# Antibody Fv variants against a DUF1540 domain-containing protein

Target, a DUF1540 domain-containing protein: MSNVMCGATNCSYNQGHVCCANTIKVGGKAATSEESTCCASFLNRAVYSNLAEYTSMRGTSKEILCNVATCNYNSADHCSLDEIEVGGSSQTSFYTETDCLSFDKLS

Starting Fv, numbered sequentially along each chain: VH: QVQLVQSGAEVKKPGASVKVSCKASGYTFTDYVNHWVRQAPGQGLEWMGYIAPFNGYTKYNEKFKGKATMTSDTSASTAYMELSSLRSDDTAVYYCARGDEDSFRTPAYWGQGTTVTVSS VL: DIVMTQSPSTLSASVGDRVTITCKASQSIYKNLAWYQQKPGKAPKLLISDASTLQSGVPSRFSGSGSGTEFTLTISSLQPDDFATYFCQQSKYFPFTFGQGTKLEIK

Computed backbone of the complex, before any changes:
């Protein structure tokens, strides 16, 4: 199990800066910096309501899928970290305004 | 208005333990992370870790694993940090801080600090 | 651990001067940098987050810039209230680390 902390407080899965989604997907296949990554699982709470209350894990994600081939922590399209942080703000309106703050470029 | 009020100064002997409290008001306690930062006399700032009160998740600076234990009581809107097996080099001011809303890894609103003095 | 190096260590300036303080990270932290002001006997005060985002209630004479490894805090017109020690802090890699501080003395 992995822990996902998230700054996008207006995401439907966010509660107290904790991501309550059971699975998240990190995008940005050829990213060279964190700004070129995103959380593809972001859902705007104003559109999709509060979904965090319907998850069974209370902020413990079971799976972090990741297509960022350029990240040092990508292992078989999964994140190898025990925890990641997703960037965003209370003003995030679309998934491209998020990023993976745990991204570390494969050298 | 966001306010964090910490427990009072402590004087301890080596080998003792101390538990510092941090009472939050003016915001929903479980909506923000709580950081702990120390400052030894005449020195800079050292990040100790954070707790997410919503689910009790903690992240420690490895330097303080085994020394510090961070907990919270959501019914009392209070974060705690316990320091065990105190030594003289644990003498410092210990701050709690609420994370920034948009940059939660950044301590934004700080308590007044709690001085812990360890002397024989 | 990421080493944050501030320069200068001490700076003397007059009221009305433009003051610049530099913070250098030992590796890229992208834009994950904050600036704090600390006066004697008091807790630090957050001035700037994410390299350049001015915090609510902080005078507009304070500004931040930079990304990657080099960051700058600027005070455009120094006021008597600005004498303090200033710290930078990185939040990209655990453990989060602070610079050693810059003491700003007003003549």
């Amino acid at each position: 199990m992995s822990n996902v902390m998230c700054g996008a407080t207006n995401c439907s899965y966010n509660q107290g800066h904790v991501c309550c989604a059971n699975t998240i997907k990190v995008g940005g296949k050829a990213a060279t910096s964190e700004e070129s990554t995103c959380c593809a699982s972001f859902l705007n709470r104003a559109v999709y309501s509060n979904l965090a209350e319907y998850t069974s894990m209370r902020g413990t994600s079971k799976e972090i899928l990741c297509n960022v081939a350029t990240c040092n922590y990508n292992s078989a399209d999964h994140c190898s970290l025990d925890e990641i942080e997703v960037g965003g703000s209370s003003q995030t309106s679309f998934y491209t305004e998020t990023d993976c703050l745990s991204f570390d470029k494969l050298s | 208005q966001v306010q964090l009020v910490q427990s009072g100064a402590e004087v301890k002997k080596p080998g003792a333990s101390v538990k510092v409290s941090c009472k939050a008001s003016g915001y929903t306690f479980t909506d923000y992370v709580n950081h702990w930062v120390r400052q030894a006399p005449g020195q800079g700032l050292e990040w100790m870790g954070y707790i997410a009160p919503f689910n009790g998740y903690t992240k420690y600076n490895e330097k303080f694993k085994g020394k510090a234990t961070m907990t919270s009581d959501t019914s009392a809107s209070t974060a705690y940090m316990e320091l065990s097996s105190l030594r003289s080099d644990d003498t410092a001011v210990y701050y709690c801080a609420r994370g920034d809303e948009d940059s939660f890894r950044t301590p934004a609103y700080w308590g007044q600090g709690t001085t812990v003095t360890v002397s024989s | 651990d990421i080493v944050m190096t501030q320069s200068p260590s001490t700076l003397s300036a007059s009221v009305g001067d433009r003051v610049t303080i530099t913070c250098k990270a030992s590796q890229s932290i992208y834009k994950n940098l904050a600036w704090y002001q600390q006066k004697p006997g008091k807790a630090p005060k957050l001035l700037i987050s994410d390299a350049s985002t001015l915090q609510s209630g902080v005078p507009s004479r304070f500004s931040g810039s930079g990304s990657g490894t080099e960051f700058t805090l600027t005070i455009s017109s120094l006021q008597p209230d600005d004498f303090a020690t200033y710290f930078c802090q990185q939040s990209k890699y655990f453990p989060f680390t602070f610079g050693q501080g810059t003491k700003l003395e007003i003549k």

All structures and effects on binding described here are computed, not measured.

## CDR-H2 and the surrounding loops

With VH D31H + VH F54N in place, the first candidate is predicted to bind far worse than the starting design. Originally, VH D31 makes a backbone hydrogen bond to target H17, and the VH F54 ring rests against target Q15, V18, C20 and R58. The candidate cannot be placed reliably on the target, so its contacts are unknown, but losing that ring plausibly contributes.

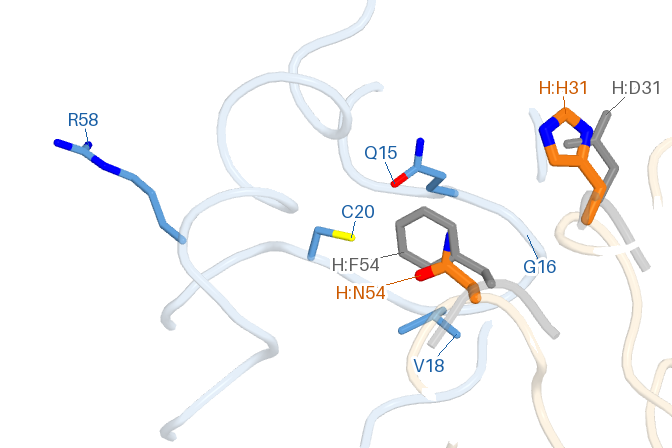
VH F54N + VH D31H near target Q15, V18, C20 and R58, with old side chains gray, new ones orange and target residues blue. Only one of the repeated predictions is pictured each time, with dashes for its possible hydrogen bonds; the text follows the consensus of the predictions, so the two can differ.

According to the prediction, the VH F104H + VL Y30N candidate binds about as well as the current lead, which remains the starting design. The histidine keeps contact with target M5 and E85 but leaves C6, G7 and H17. VL N30 gives up target S33 and adds a hydrogen bond to E34. Polar contacts also shift in CDR-H2, so gains may offset losses.

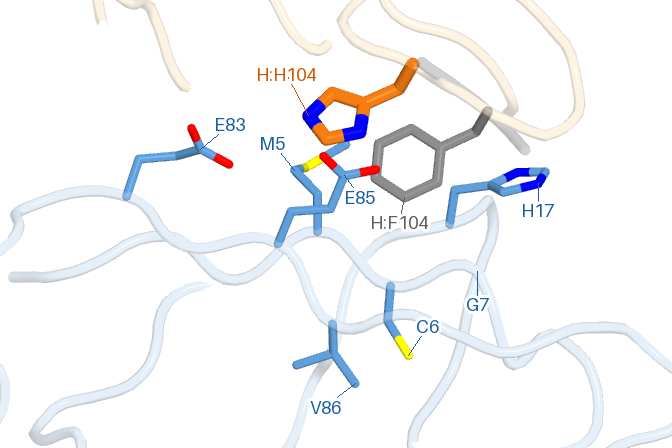
VH F104H beside target M5, C6, G7, H17 and E85.

Once VH F54A is made, the binder is expected to grip the target more loosely than the current lead does. No dependable bound structure emerges. A methyl group probably cannot cover the surface that phenylalanine spans across target Q15, V18, C20 and R58.

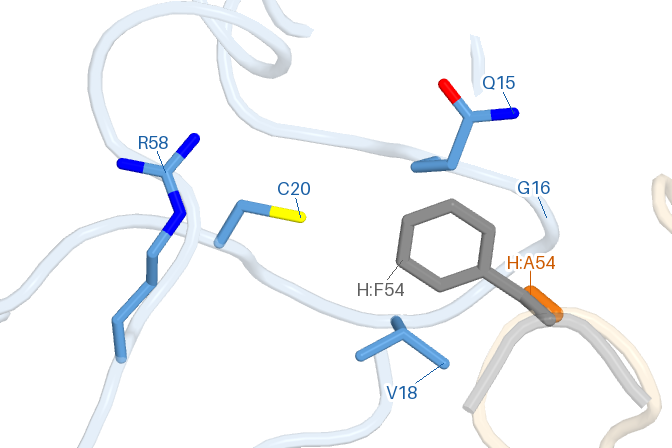
VH F54A facing target Q15, V18, C20 and R58.

With VH E101Y in place, predicted binding improves, and this candidate becomes the current lead. The glutamate offers only a backbone hydrogen bond to target H17. Tyrosine keeps it, lies against target T9, H17 and S90, and hydrogen-bonds to T9. Elsewhere, VH A52 meets target M5 and VH Y32 loses its packing against H17. The gain likely comes from a ring covering surface that glutamate leaves unused.

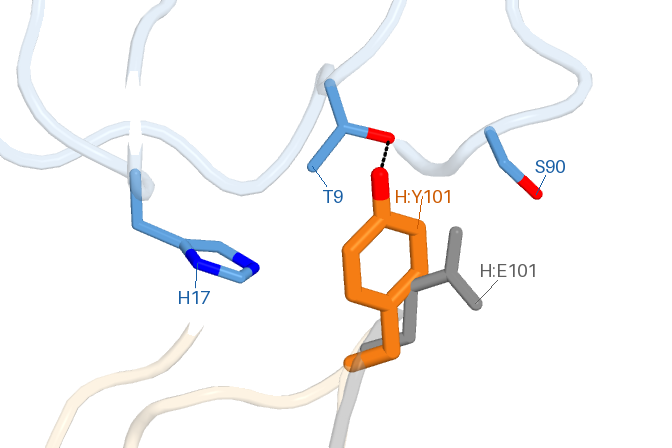
VH E101Y among target T9, H17 and S90.

The prediction has VH N55V + VH Y57L binding worse than the current lead. In the lead, VH N55 touches target V18 and R58 and hydrogen-bonds to the R58 backbone, while VH Y57 lies against target N3, M5 and E83 and hydrogen-bonds to E83. The new arrangement is uncertain, but neither aliphatic side chain can form those bonds, which may explain the decline.

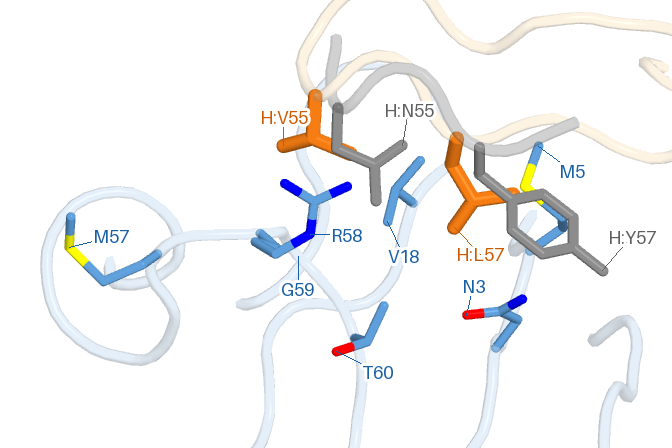
VH N55V + VH Y57L near target N3, M5, V18 and R58.

After VH F54H, the modelled grip is looser than the current lead's, and the binder's position is unresolved. Histidine retains a ring but is smaller and more polar than phenylalanine. Together with the alanine and asparagine candidates, this suggests that the patch around target V18 and C20 prefers a large nonpolar face.

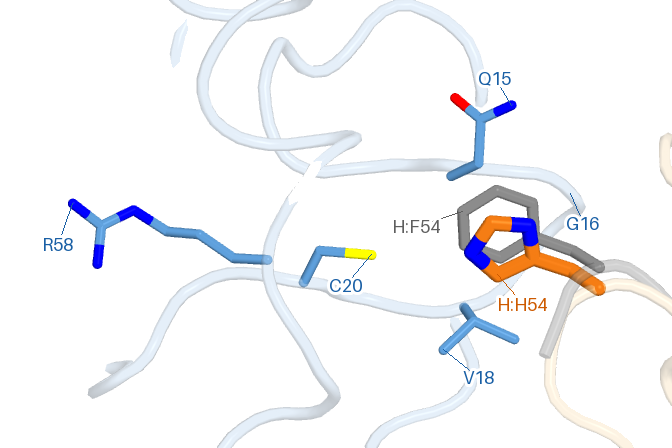
VH F54H facing target Q15, V18, C20 and R58.

## Around target M5, E34 and E85

With VH F104Y + VL Y30R in place, the binder is predicted to bind better, and both mutations are carried forward. VH Y104 preserves the packing against target M5, C6, G7, H17 and E85 and adds a hydrogen bond to E85. Where VL Y30 only grazes the target, arginine forms salt bridges with target E34, E35 and D99, a natural match for this acidic cluster. Either mutation could drive the gain, which comes despite lost hydrogen bonds from VH Y101 to target T9 and from VL K92 to the backbone of target L101 and F103.

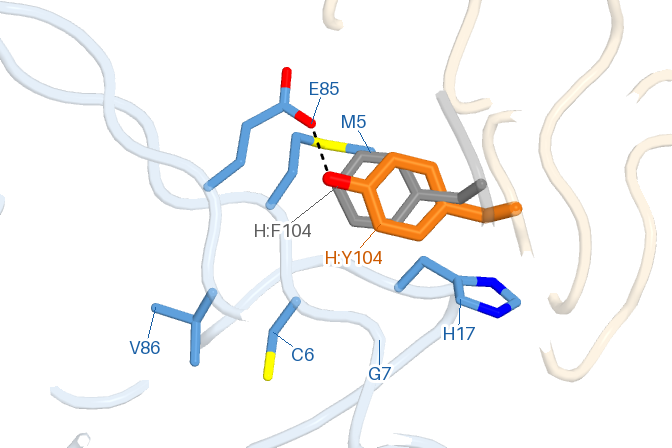
VH F104Y beside target M5, C6, G7, H17 and E85.

According to the prediction, VL R30K binds much like the current lead, which keeps its arginine. Lysine retains the packing and salt bridges with target E34 and E35 but loses D99. Positive charge beside the glutamates therefore seems to matter more than the bridge to the aspartate.

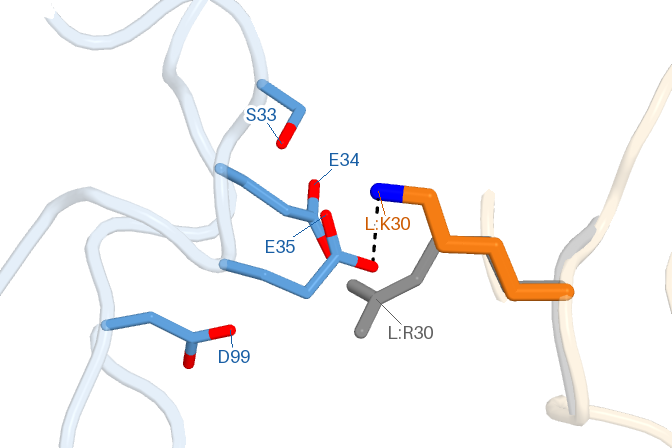
VL R30K near target S33, E34, E35 and D99.

Once VH V33L + VL F94Y is made, the binder is expected to grip more tightly, and the pair joins the current lead. Leucine settles against target M5, which the shorter valine scarcely reaches. VL Y94 keeps the phenylalanine's contact with target E85 and adds a hydrogen bond to it. Meanwhile, VH Y50 and VH A52 release target M5, and VH Y50 loses its hydrogen bond to E85. The new side chains appear to take over these roles, though their separate contributions are unknown.

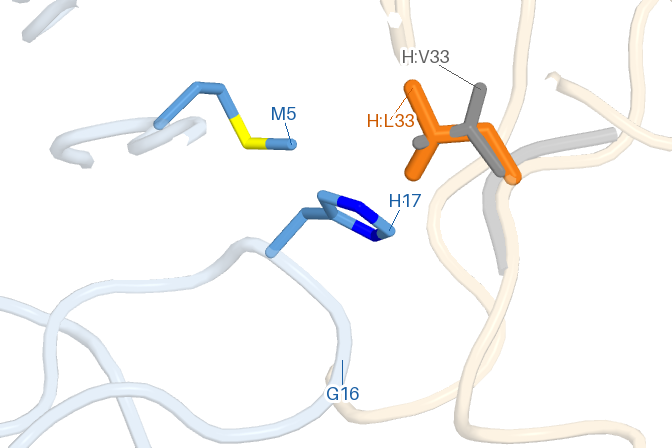
VH V33L beside target M5, G16 and H17.

With VH L33S + VL K92R in place, predicted binding is worse than the current lead's. Serine loses the leucine's contact with target M5, whereas arginine preserves the lysine's salt bridge to target E34. VH Y50 and VH A52 return to M5, and VH D31 gains a hydrogen bond to target Q15, apparently without compensating. The missing leucine is the likelier cause, although it is not tested alone.

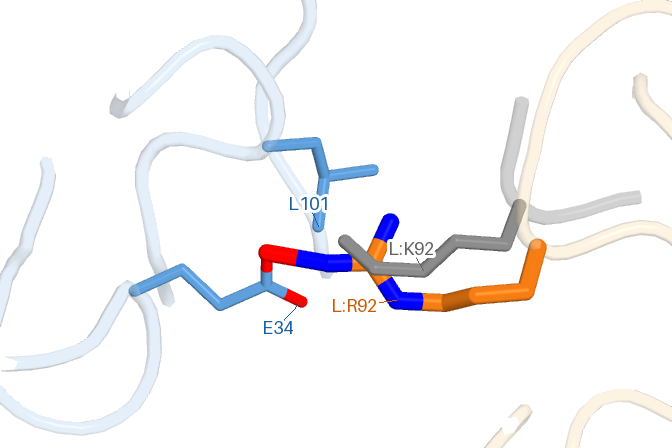
VL K92R near target E34 and L101.

## The heavy-chain loops and CDR-L3

The VH D102L + VH R105G candidate is computed to bind far worse than the current lead. In the lead, VH D102 touches target S89 and hydrogen-bonds to the backbone and side chain of S90, while VH R105 forms a salt bridge with target E85. No reliable complex is obtained for the candidate. Neither replacement offers the same polar chemistry, and glycine may also loosen the loop.

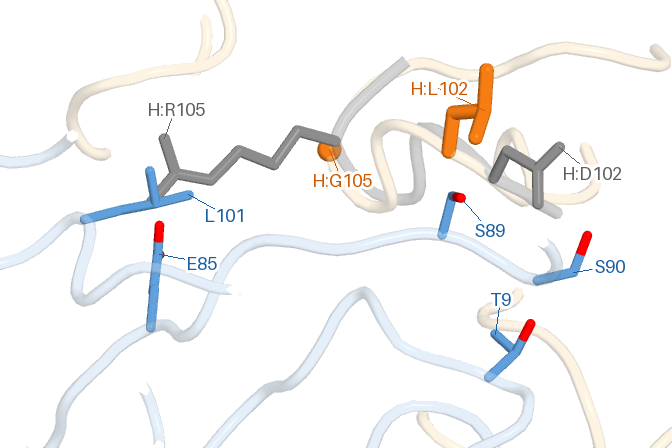
VH D102L + VH R105G near target E85, S89 and S90.

Once VH Y32N is made, the binder is expected to hold the target about as tightly as the current lead, and the mutation is not retained. Both residues merely brush target H17, so there is probably little to gain or lose in the exchange.

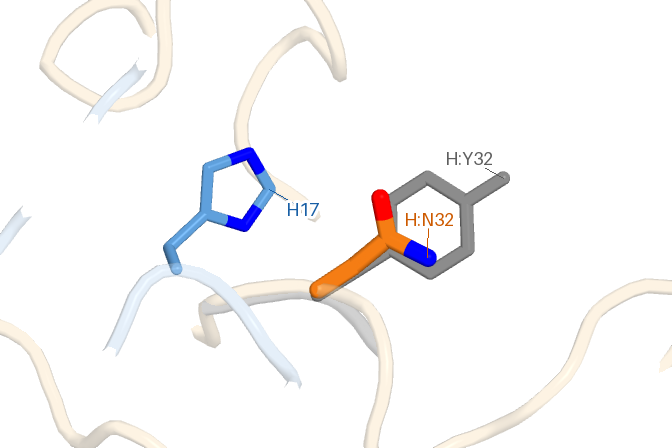
VH Y32N beside target H17.

With VH Y104N + VL K92N in place, the binder is predicted to fare far worse than the current lead. The mutations remove a ring that covers target M5, C6, G7 and H17 and hydrogen-bonds to E85, along with a charge paired with target E34. The new contacts cannot be assigned, but short, neutral asparagine seems a poor substitute in either role.

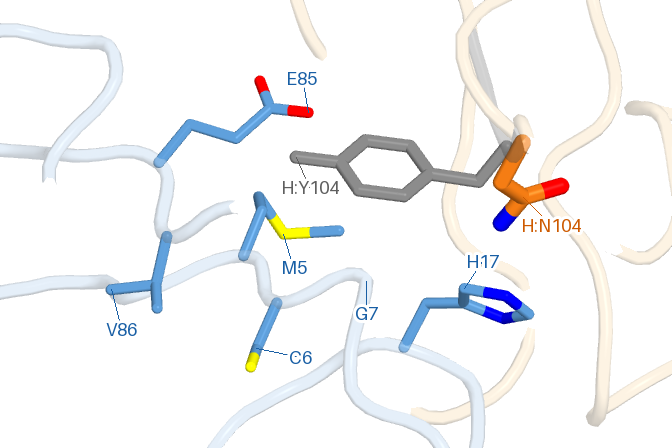
VH Y104N near target M5, C6, G7, H17 and E85.

According to the prediction, VH Y57V + VH R105Y binds far worse than the current lead, and its bound geometry is uncertain. Valine lacks the reach and hydroxyl with which VH Y57 engages target N3, M5 and E83, and tyrosine cannot reproduce the salt bridge from VH R105 to target E85. Both candidates lacking this arginine fall sharply, but each carries another mutation.

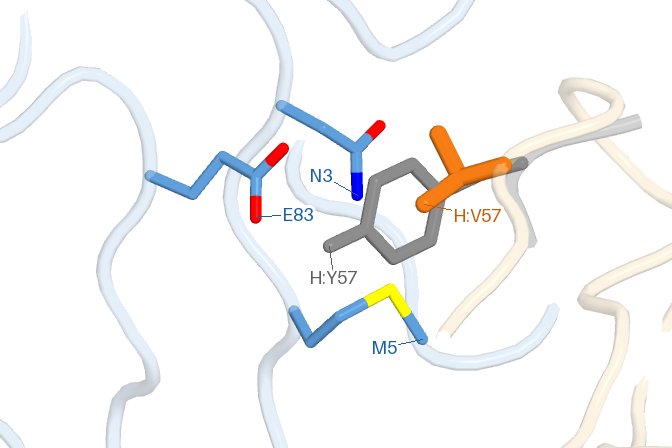
VH Y57V, laid onto the current lead's pose, near target N3, M5 and E83.

## CDR-L1 and CDR-H3

After VL N32F, the binder is expected to grip the target more tightly, and this candidate becomes the current lead. The asparagine, which hydrogen-bonds to target E34 in the starting design, has no persistent contact by this stage. Phenylalanine rests against target L101, probably helping by burying nonpolar surface.

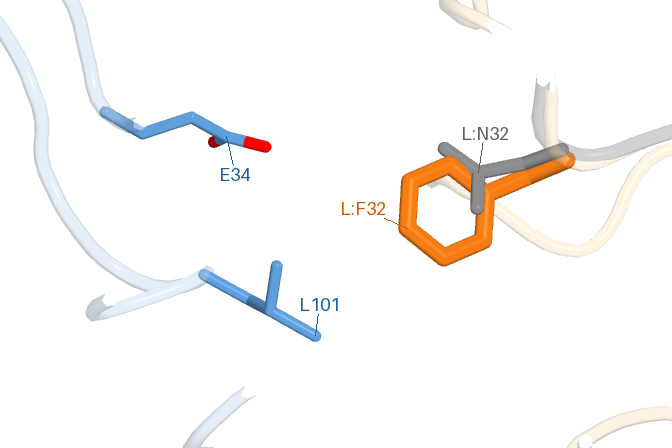
VL N32F beside target E34 and L101.

With VH Y104I + VL R30K in place, predicted binding is worse than the current lead's. Isoleucine touches target M5, H17 and E85 but loses C6, G7 and the hydrogen bond to E85. Lysine keeps salt bridges to target E34 and E35, without the packing or the bridge to D99. Contacts also lapse between VH N55 and target N3, VH Y101 and target H17, and VL F32 and target L101. Because VL R30K alone is about neutral in an earlier lead, replacing the flat ring with a branched side chain is the more likely cause.

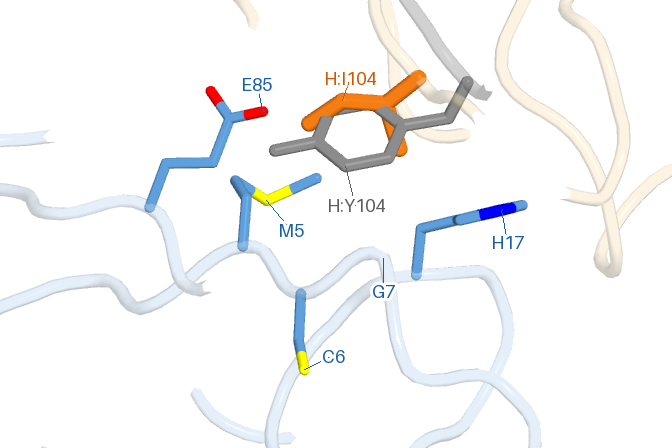
VH Y104I beside target M5, C6, G7, H17 and E85.

## The whole interface

The best design overall carries VH V33L + VH E101Y + VH F104Y and VL Y30R + VL N32F + VL F94Y. It is predicted to bind far better than the starting design, and its interface is modelled with confidence.

Final sequence: VH: QVQLVQSGAEVKKPGASVKVSCKASGYTFTDYLNHWVRQAPGQGLEWMGYIAPFNGYTKYNEKFKGKATMTSDTSASTAYMELSSLRSDDTAVYYCARGDYDSYRTPAYWGQGTTVTVSS VL: DIVMTQSPSTLSASVGDRVTITCKASQSIRKFLAWYQQKPGKAPKLLISDASTLQSGVPSRFSGSGSGTEFTLTISSLQPDDFATYFCQQSKYYPFTFGQGTKLEIK

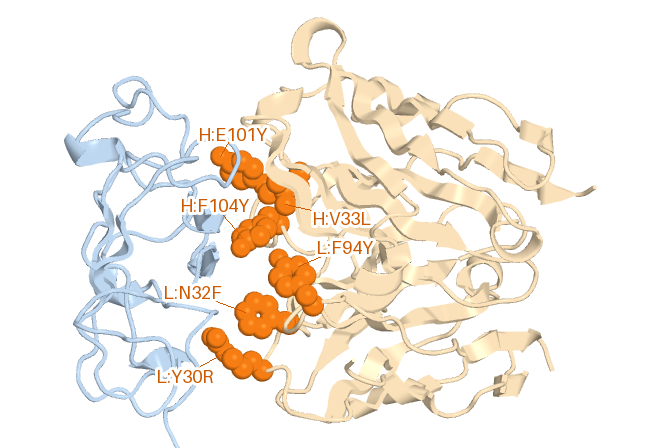
The final complex, with the target pale blue, the binder pale orange and side chains that differ from the start as orange spheres.

The predictions favor large aromatic side chains at VH 54 against target V18 and C20, at VH 101 against target T9, H17 and S90, and at VL 32 against target L101. Single mutations support phenylalanine, tyrosine and phenylalanine there, respectively.

Evidence mostly from paired mutations favors leucine at VH 33 against target M5, and tyrosines at VH 57, VH 104 and VL 94 that combine packing with a hydrogen bond to target E83 or E85. It also favors positive charge at VL 30 and VL 92 near target E34 and at VH 105 near target E85. Short polar residues, VH N55 and VH D102, suit the target backbone at R58 and S90.

The predictions argue against a smaller or more polar residue at VH 54 and, less directly, against shortening VH L33, neutralizing the basic residues, or exchanging hydrogen-bonding side chains for aliphatic ones.